Engineer: The target is the FKBP-type PPIase domain of trigger factor from Mycoplasmoides gallisepticum: GDIAFLDFSGEIDNKAFEGGKAKNYELEIGSNSFIPGFEDQMVGMKVGEKRDLNLTFPKDYHEKTYAGKPVLFKVKLNSIKEVQLP

The starting nanobody, numbered sequentially along its chain, is: QVKLQESGGGLVQPGGSLRLSCASSVPVSRIMDLGWYRQAPGKQRELVAGIMGRVIIHYADSVKGRFTISRDDAKNTVFLQMNSLTTEDTAVYYCNALLRVRGRTVPYWGQGTQVTVSS

Modelled complex:
């Protein structure tokens, strides 16, 4: 459905990691196109809100240095674009 | 039904470059992880490069600095730019997509495209 535009930064073991930071990242809500649980923990966020999301990379993720690791994403919701009804 | 179609393979001399493309029948913006795998004769299929979302990128050590994965959401296409090719890169290259379907991660594979590096 709706499109969320986010800033985020991610940390594993209190350290930033490659690919863990983005500005105005476009995420379609309901797509499940990023780390599992990311959208679930965004539930109830308001535009302008900052929230820390505590997630875990899948244990079977193909990058072993991330697989099964807890990750902290510090997220700011910049805007939401609603899907226009026909 | 997700369908993936690779293109861009062929014969190239060592030191040369190729760019592989993978067209997706579904929006790549709805795919959790897109990747390229390869299989050389007599070897197991191995991960070459992967991208989760648009930002989390991984490369096999053997291709770091030579290969680049990217995606173009407007074209529903994922790419693999392969530079400085060696004979060890000869393989069938497969596009892979991982989707979350009813709480499960479901893989989809393309048919593969042959890359042959030979003088």

Analyst: All structures and binding effects here are computed by a model, not measured.

Engineer: The first step pairs S29G in the binder's CDR1 with R54F in CDR2. What happens?

Analyst: The pair scores below the starting design, which remains the baseline. Originally, S29 makes a backbone hydrogen bond to target S33, while R54 lies against target Y25 and forms backbone hydrogen bonds with Y25 and E26. The variant has no reliable predicted pose, so its contacts are unknown, and neither replacement can be blamed alone.

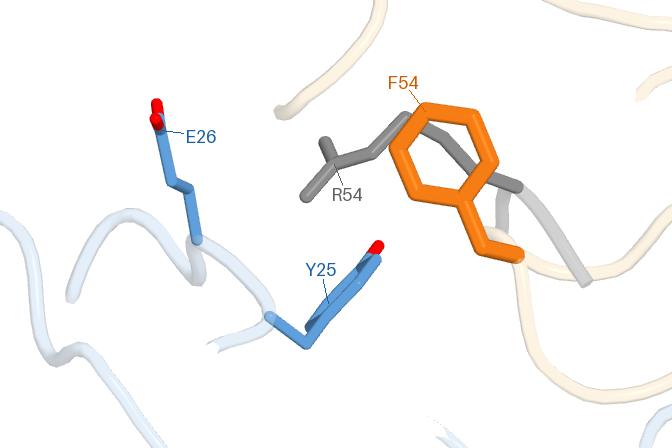
R54F is shown near target Y25 and E26, with the old side chain gray, the new one orange and target residues blue. Dashes in these pictures mark polar contacts in a single prediction; the text counts only contacts that most of the models share.

Engineer: What does I31W do in CDR1?

Analyst: It is predicted to destabilize the complex and is dropped. I31 only grazes target S33, and with tryptophan the binder cannot be placed with confidence. The bulky ring may disturb the shape of CDR1.

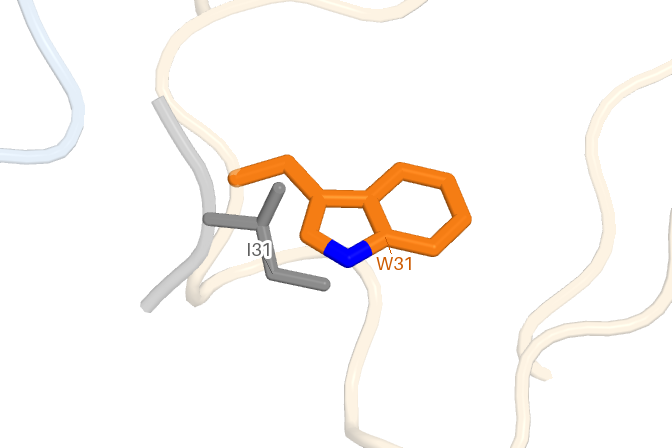
Binder position 31 is shown with I31W, with no target residue near enough to be drawn.

Engineer: How about R54K in CDR2?

Analyst: The predicted effect is positive, so K54 enters the baseline. Lysine keeps the positive charge, the packing against target Y25 and the backbone hydrogen bond to it, though the bond to the backbone of target E26 is absent in this prediction. With no new contact, the gain has no clear structural explanation.

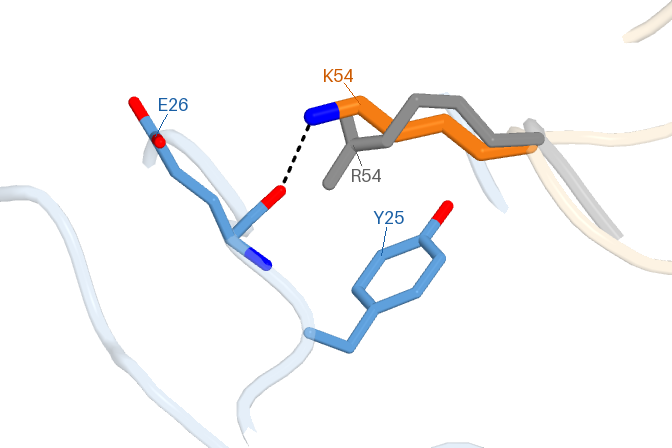
R54K is shown beside target Y25 and E26.

Engineer: And G53A, next door in the same loop?

Analyst: That scores below the baseline, and glycine stays. G53 lies just within reach of target Y25, S33 and F34, whereas the alanine variant has no dependable pose. Even a methyl group may crowd this spot, or the loop may need backbone angles that glycine adopts most easily.

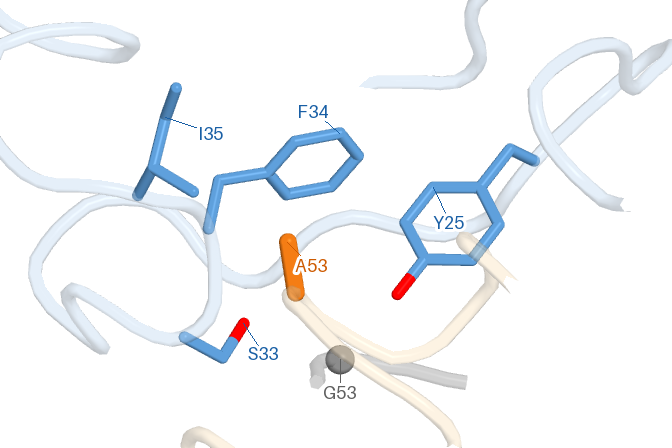
G53A is shown among target Y25, S33, F34 and I35.

Engineer: What comes of V55T, also in CDR2?

Analyst: This replacement is predicted to stabilize the complex and is carried forward. Valine rests against target F8, G19, Y25 and F34. Threonine keeps the contacts with G19 and Y25 and adds a hydrogen bond to the G19 backbone. The two side chains have nearly the same shape, so pairing a hydroxyl with the target's loop backbone plausibly outweighs the lost nonpolar contact.

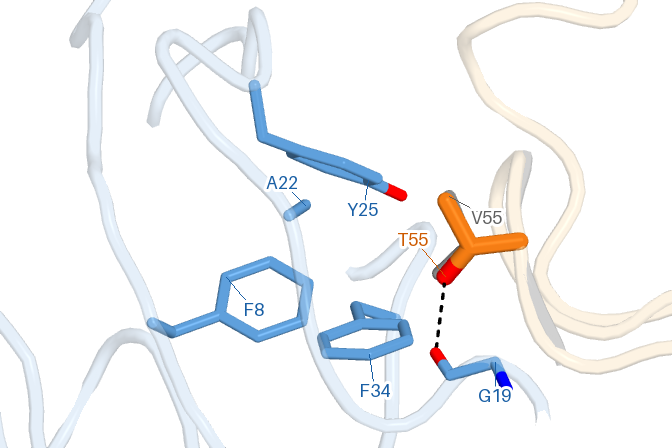
V55T is shown with target F8, G19, A22, Y25 and F34.

Engineer: Back in CDR1, how does I31F fare?

Analyst: Its predicted effect is negative, so I31 remains. Phenylalanine, like isoleucine, only brushes target S33, but the neighboring binder residue R30 loses its salt bridge to target E28 and its packing against S31. Together with the tryptophan result, this suggests that a large ring here unsettles the loop.

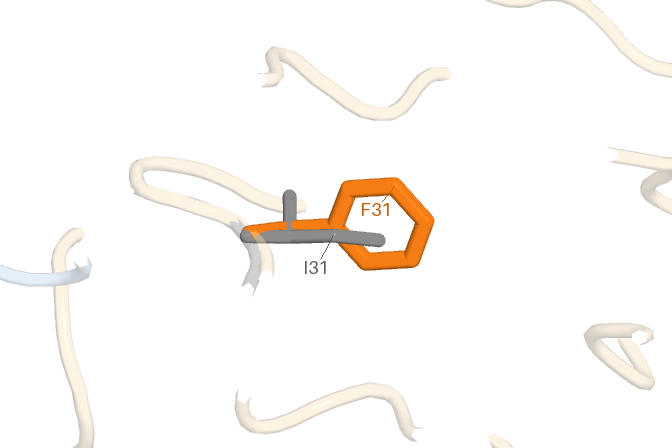
I31F is shown on the binder, with no target residue within drawing range.

Engineer: The next step is K54Y in CDR2. Where does it land?

Analyst: It scores below the baseline, which keeps lysine. Tyrosine preserves the packing and backbone hydrogen bond with target Y25, but lacks the bond to the target E26 backbone that K54 makes in the current baseline. Binder H58 also switches its hydrogen bond from target H62 to E63. A flexible, positive side chain seems to suit this strand better than a ring.

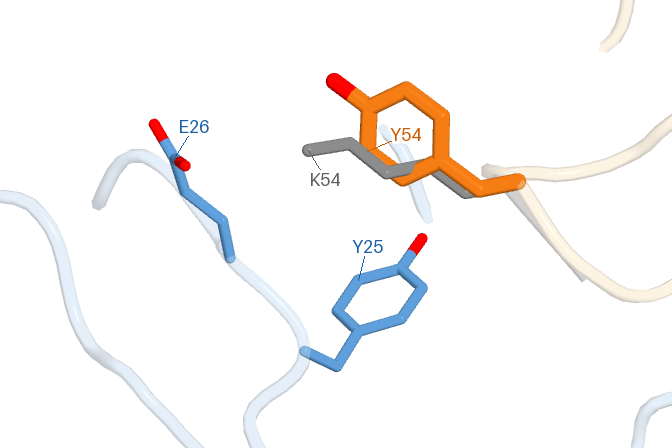
K54Y is shown next to target Y25 and E26.

Engineer: What about G53D in that loop?

Analyst: It is predicted to destabilize the complex severely and is discarded. Glycine sits at the fringe of target Y25, S33 and F34, and no trustworthy pose emerges with aspartate. As with alanine, there may be no room for a side chain, and burying a charge beside aromatic rings would probably add to the cost.

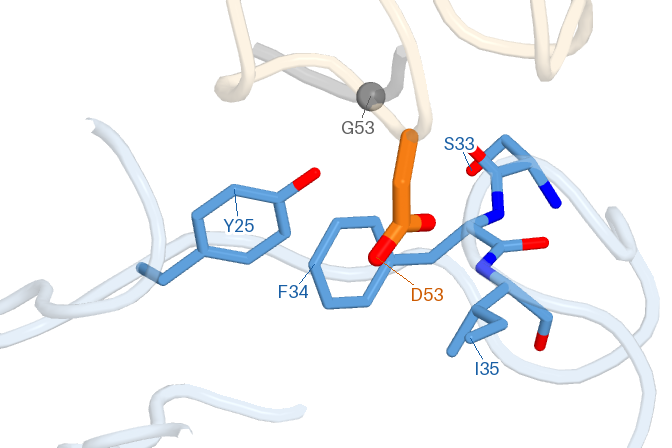
G53D is laid onto the earlier design's pose, near target Y25, S33, F34 and I35.

Engineer: Further along CDR2, what does I56T give?

Analyst: A strongly negative predicted effect, so isoleucine stays. I56 nestles against target F17, G19, F34 and Y66, a largely aromatic patch. The threonine variant cannot be positioned reliably. A smaller, polar side chain would likely fill that patch poorly and could leave its hydroxyl without a partner.

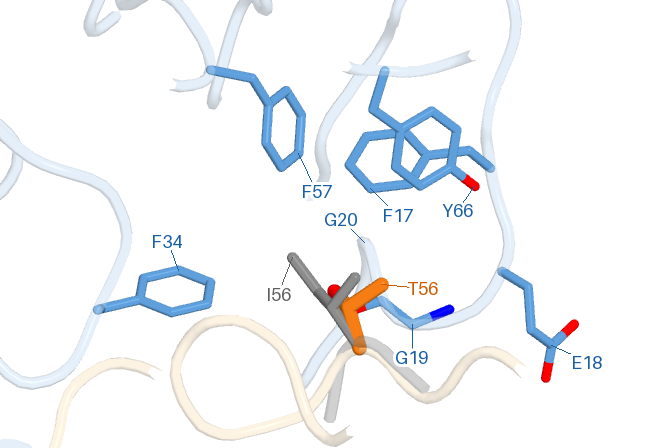
I56T is overlaid on the earlier design's pose, with target residues including F17, G19, F34, F57 and Y66.

Engineer: How does M32L in CDR1 compare?

Analyst: It scores far below the baseline and is not kept. Methionine lies against target S33 and P36, while leucine contacts target F34 instead. Both are hydrophobic, so shape probably matters: the slender, flexible methionine may follow this target loop in a way that branched leucine cannot.

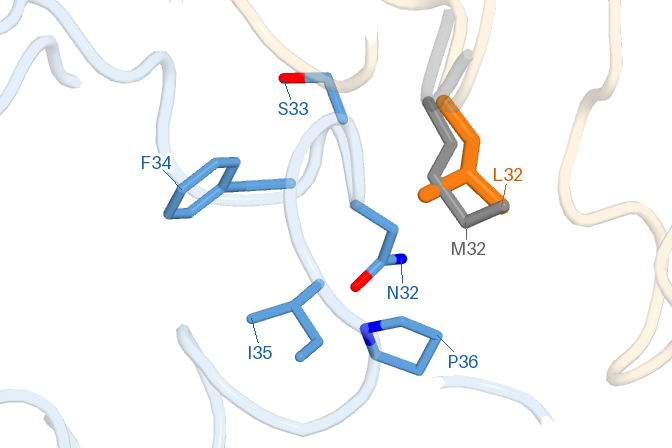
M32L is shown along target N32, S33, F34, I35 and P36.

Engineer: This step makes two replacements in CDR3, R100Y and P107H. What is the result?

Analyst: Together they are predicted to stabilize the complex, and both join the baseline. R100 contacts target N32 and P36, and tyrosine keeps the P36 contact. P107 has no consistent partner, whereas histidine forms a hydrogen bond to target D60. Binder T105 also gains packing against target P58 and a hydrogen bond to D60. Aromatic rings pack well on proline, and aspartate readily accepts hydrogen bonds, so either replacement could contribute.

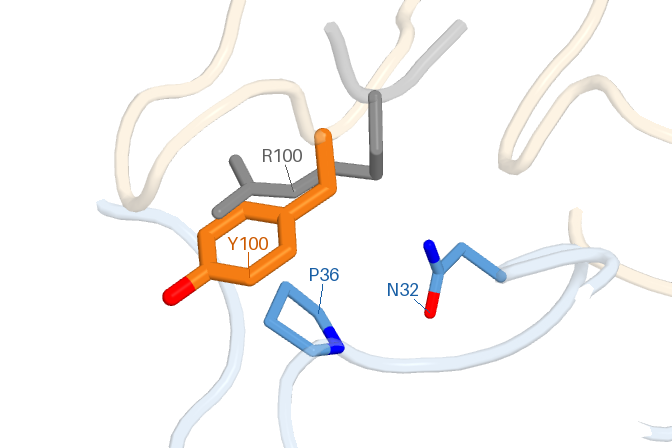
R100Y is shown near target N32 and P36.

Engineer: What if I51L in CDR2 comes with Y100S in CDR3?

Analyst: The predicted effect is negative, and neither is adopted. Binder position 51 only skims target H62 with either side chain. Serine gives up tyrosine's packing on target P36 and hardly reaches N32. That loss is a plausible cause, although this step does not separate the two replacements.

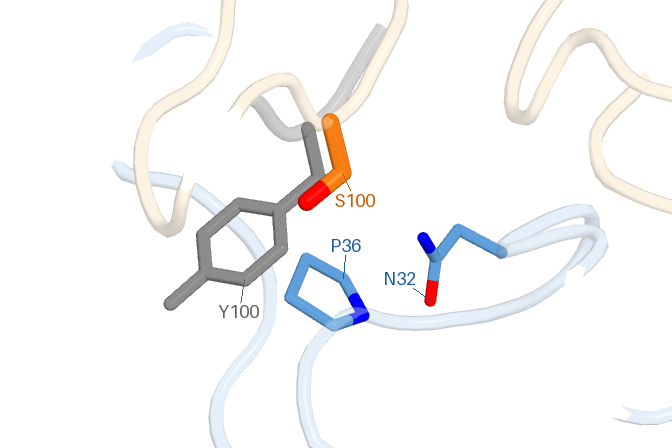
Y100S is shown with target N32 and P36.

Engineer: And Y100K by itself?

Analyst: It scores below the baseline, so tyrosine is retained. Lysine lies against target N32 rather than P36. Elsewhere, binder M52 gains contact with target P58, but binder T105 loses it, and binder H58 no longer packs against target H62. This single replacement supports the idea that a ring against the proline suits the site better than a flexible, charged chain.

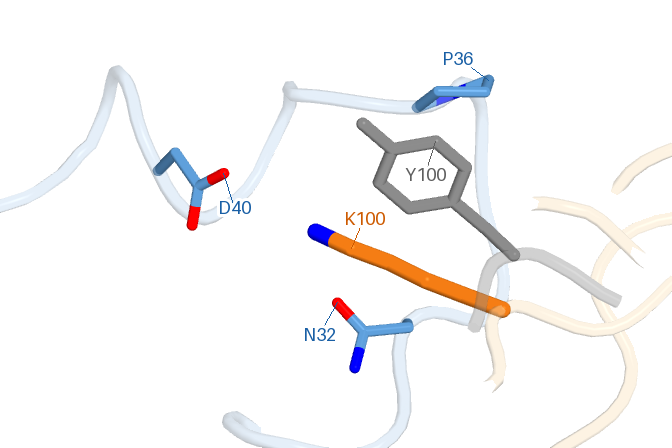
Y100K is shown near target N32, P36 and D40.

Engineer: What does H58S do at the end of CDR2?

Analyst: It scores about level with the baseline, which keeps H58. Histidine rests against target Y61, H62, E63 and Y66, while serine makes only glancing contact with the first three. The contacts do not explain why so little changes, but they show that a well-connected residue can be dispensable in the predictions.

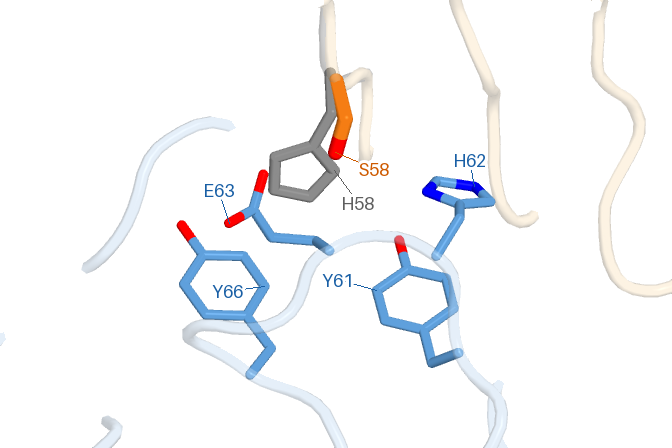
H58S is shown beside target Y61, H62, E63 and Y66.

Engineer: How do D33Y in CDR1 and G50T in CDR2 do together?

Analyst: They are predicted to destabilize the complex greatly, and both are dropped. Tyrosine trades the hydrogen bond from D33 to target H62 for packing on Y61 and H62. Binder position 50 shifts its faint contact from target H62 to Y61, and binder H58 loses its packing on H62. Two larger side chains may crowd this target loop, though their separate effects are unknown.

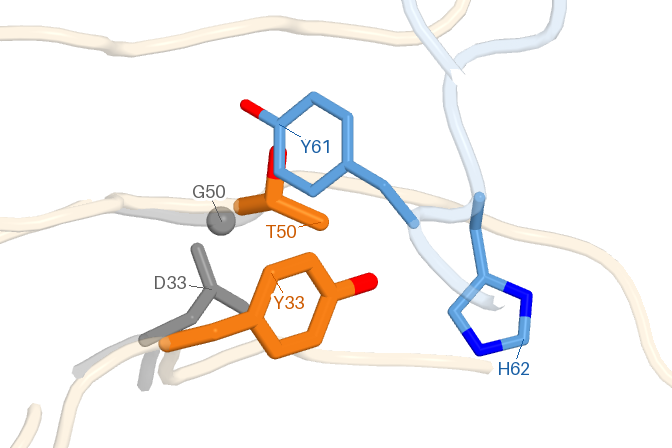
D33Y and G50T are shown with target Y61 and H62.

Engineer: What about D33A alone?

Analyst: It scores far above the baseline and is carried forward. The hydrogen bond to target H62 disappears, alanine makes only light contact with Y61 and H62, and binder H58 stops packing on H62. Those losses cannot account for the gain. One possibility is that aspartate is costly to strip of water, especially near a target loop carrying acidic D60 and E63, and that alanine removes the charge without adding bulk.

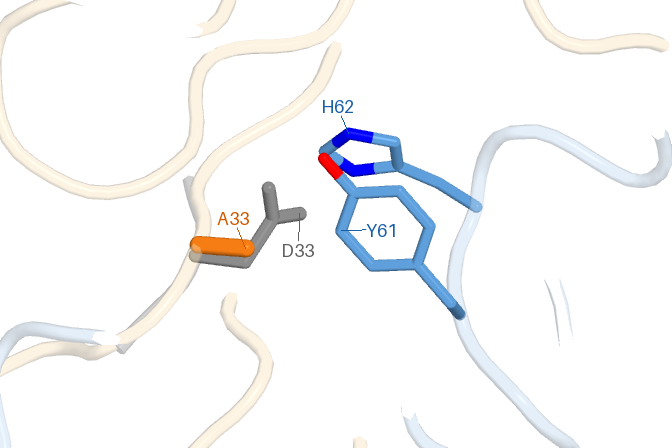
D33A is shown facing target Y61 and H62.

Engineer: In CDR2, what follows from I51T?

Analyst: The predicted effect is about neutral, so I51 stays. Isoleucine scarcely meets target H62, while the threonine variant makes a backbone hydrogen bond to it and brings binder framework residue Y37 against it. The added contacts yield no clear advantage.

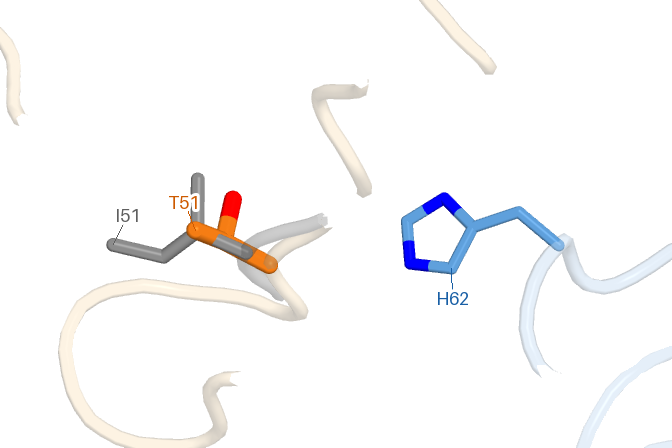
I51T is shown near target H62.

Engineer: And I51V at the same position?

Analyst: It is predicted to leave the complex about as stable as before, and the baseline is unchanged. Valine, like isoleucine, has only marginal contact with target H62, which suggests that this side chain does little at the interface.

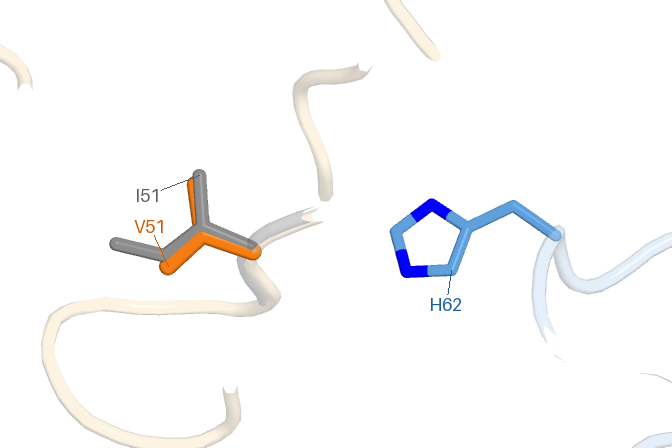
I51V is shown with target H62.

Engineer: Which design is best overall?

Analyst: The one carrying D33A, R54K, V55T, R100Y and P107H. It scores far above the starting nanobody, and its interface is predicted with confidence. Its sequence is: QVKLQESGGGLVQPGGSLRLSCASSVPVSRIMALGWYRQAPGKQRELVAGIMGKTIIHYADSVKGRFTISRDDAKNTVFLQMNSLTTEDTAVYYCNALLYVRGRTVHYWGQGTQVTVSS

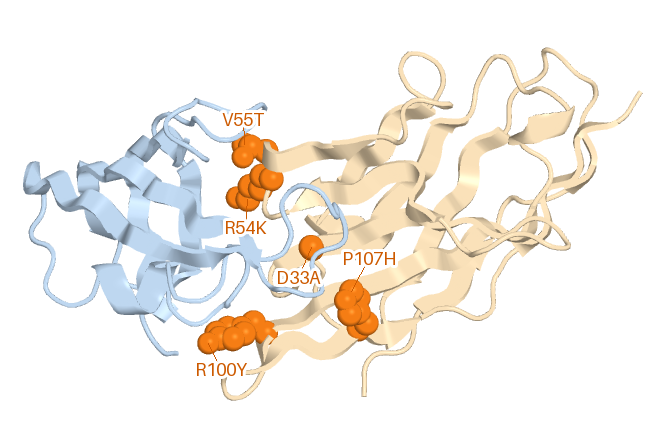
The whole final complex is shown with the target pale blue, the binder pale orange and the side chains that differ from the start as orange spheres.

Engineer: So what does this target want from a binder?

Analyst: The predictions favor a hydrophobic center supplied by CDR2. Binder I56 meets target F17, G19 and F34, while binder M52, never varied here, covers target F34, I35, F57 and Y61. Between them, the preferred binder residues are glycine at 53, lysine at 54 along target Y25 and E26, and threonine at 55 for a hydrogen bond to the target G19 backbone.

In CDR1, they favor flexible methionine at 32 against target P36, small, uncharged alanine at 33, and isoleucine at 31, beside the salt bridge from binder R30 to target E28. In CDR3, they favor tyrosine at 100 on target P36, with polar T105 and H107 bonding to target D60. Binder positions 51 and 58 tolerate the single replacements tried.

On the binder, the predictions argue against aromatic rings at 31 or 54, a side chain at 53, a small polar residue at 56, leucine at 32, lysine at 100, and added bulk at 33 and 50 together.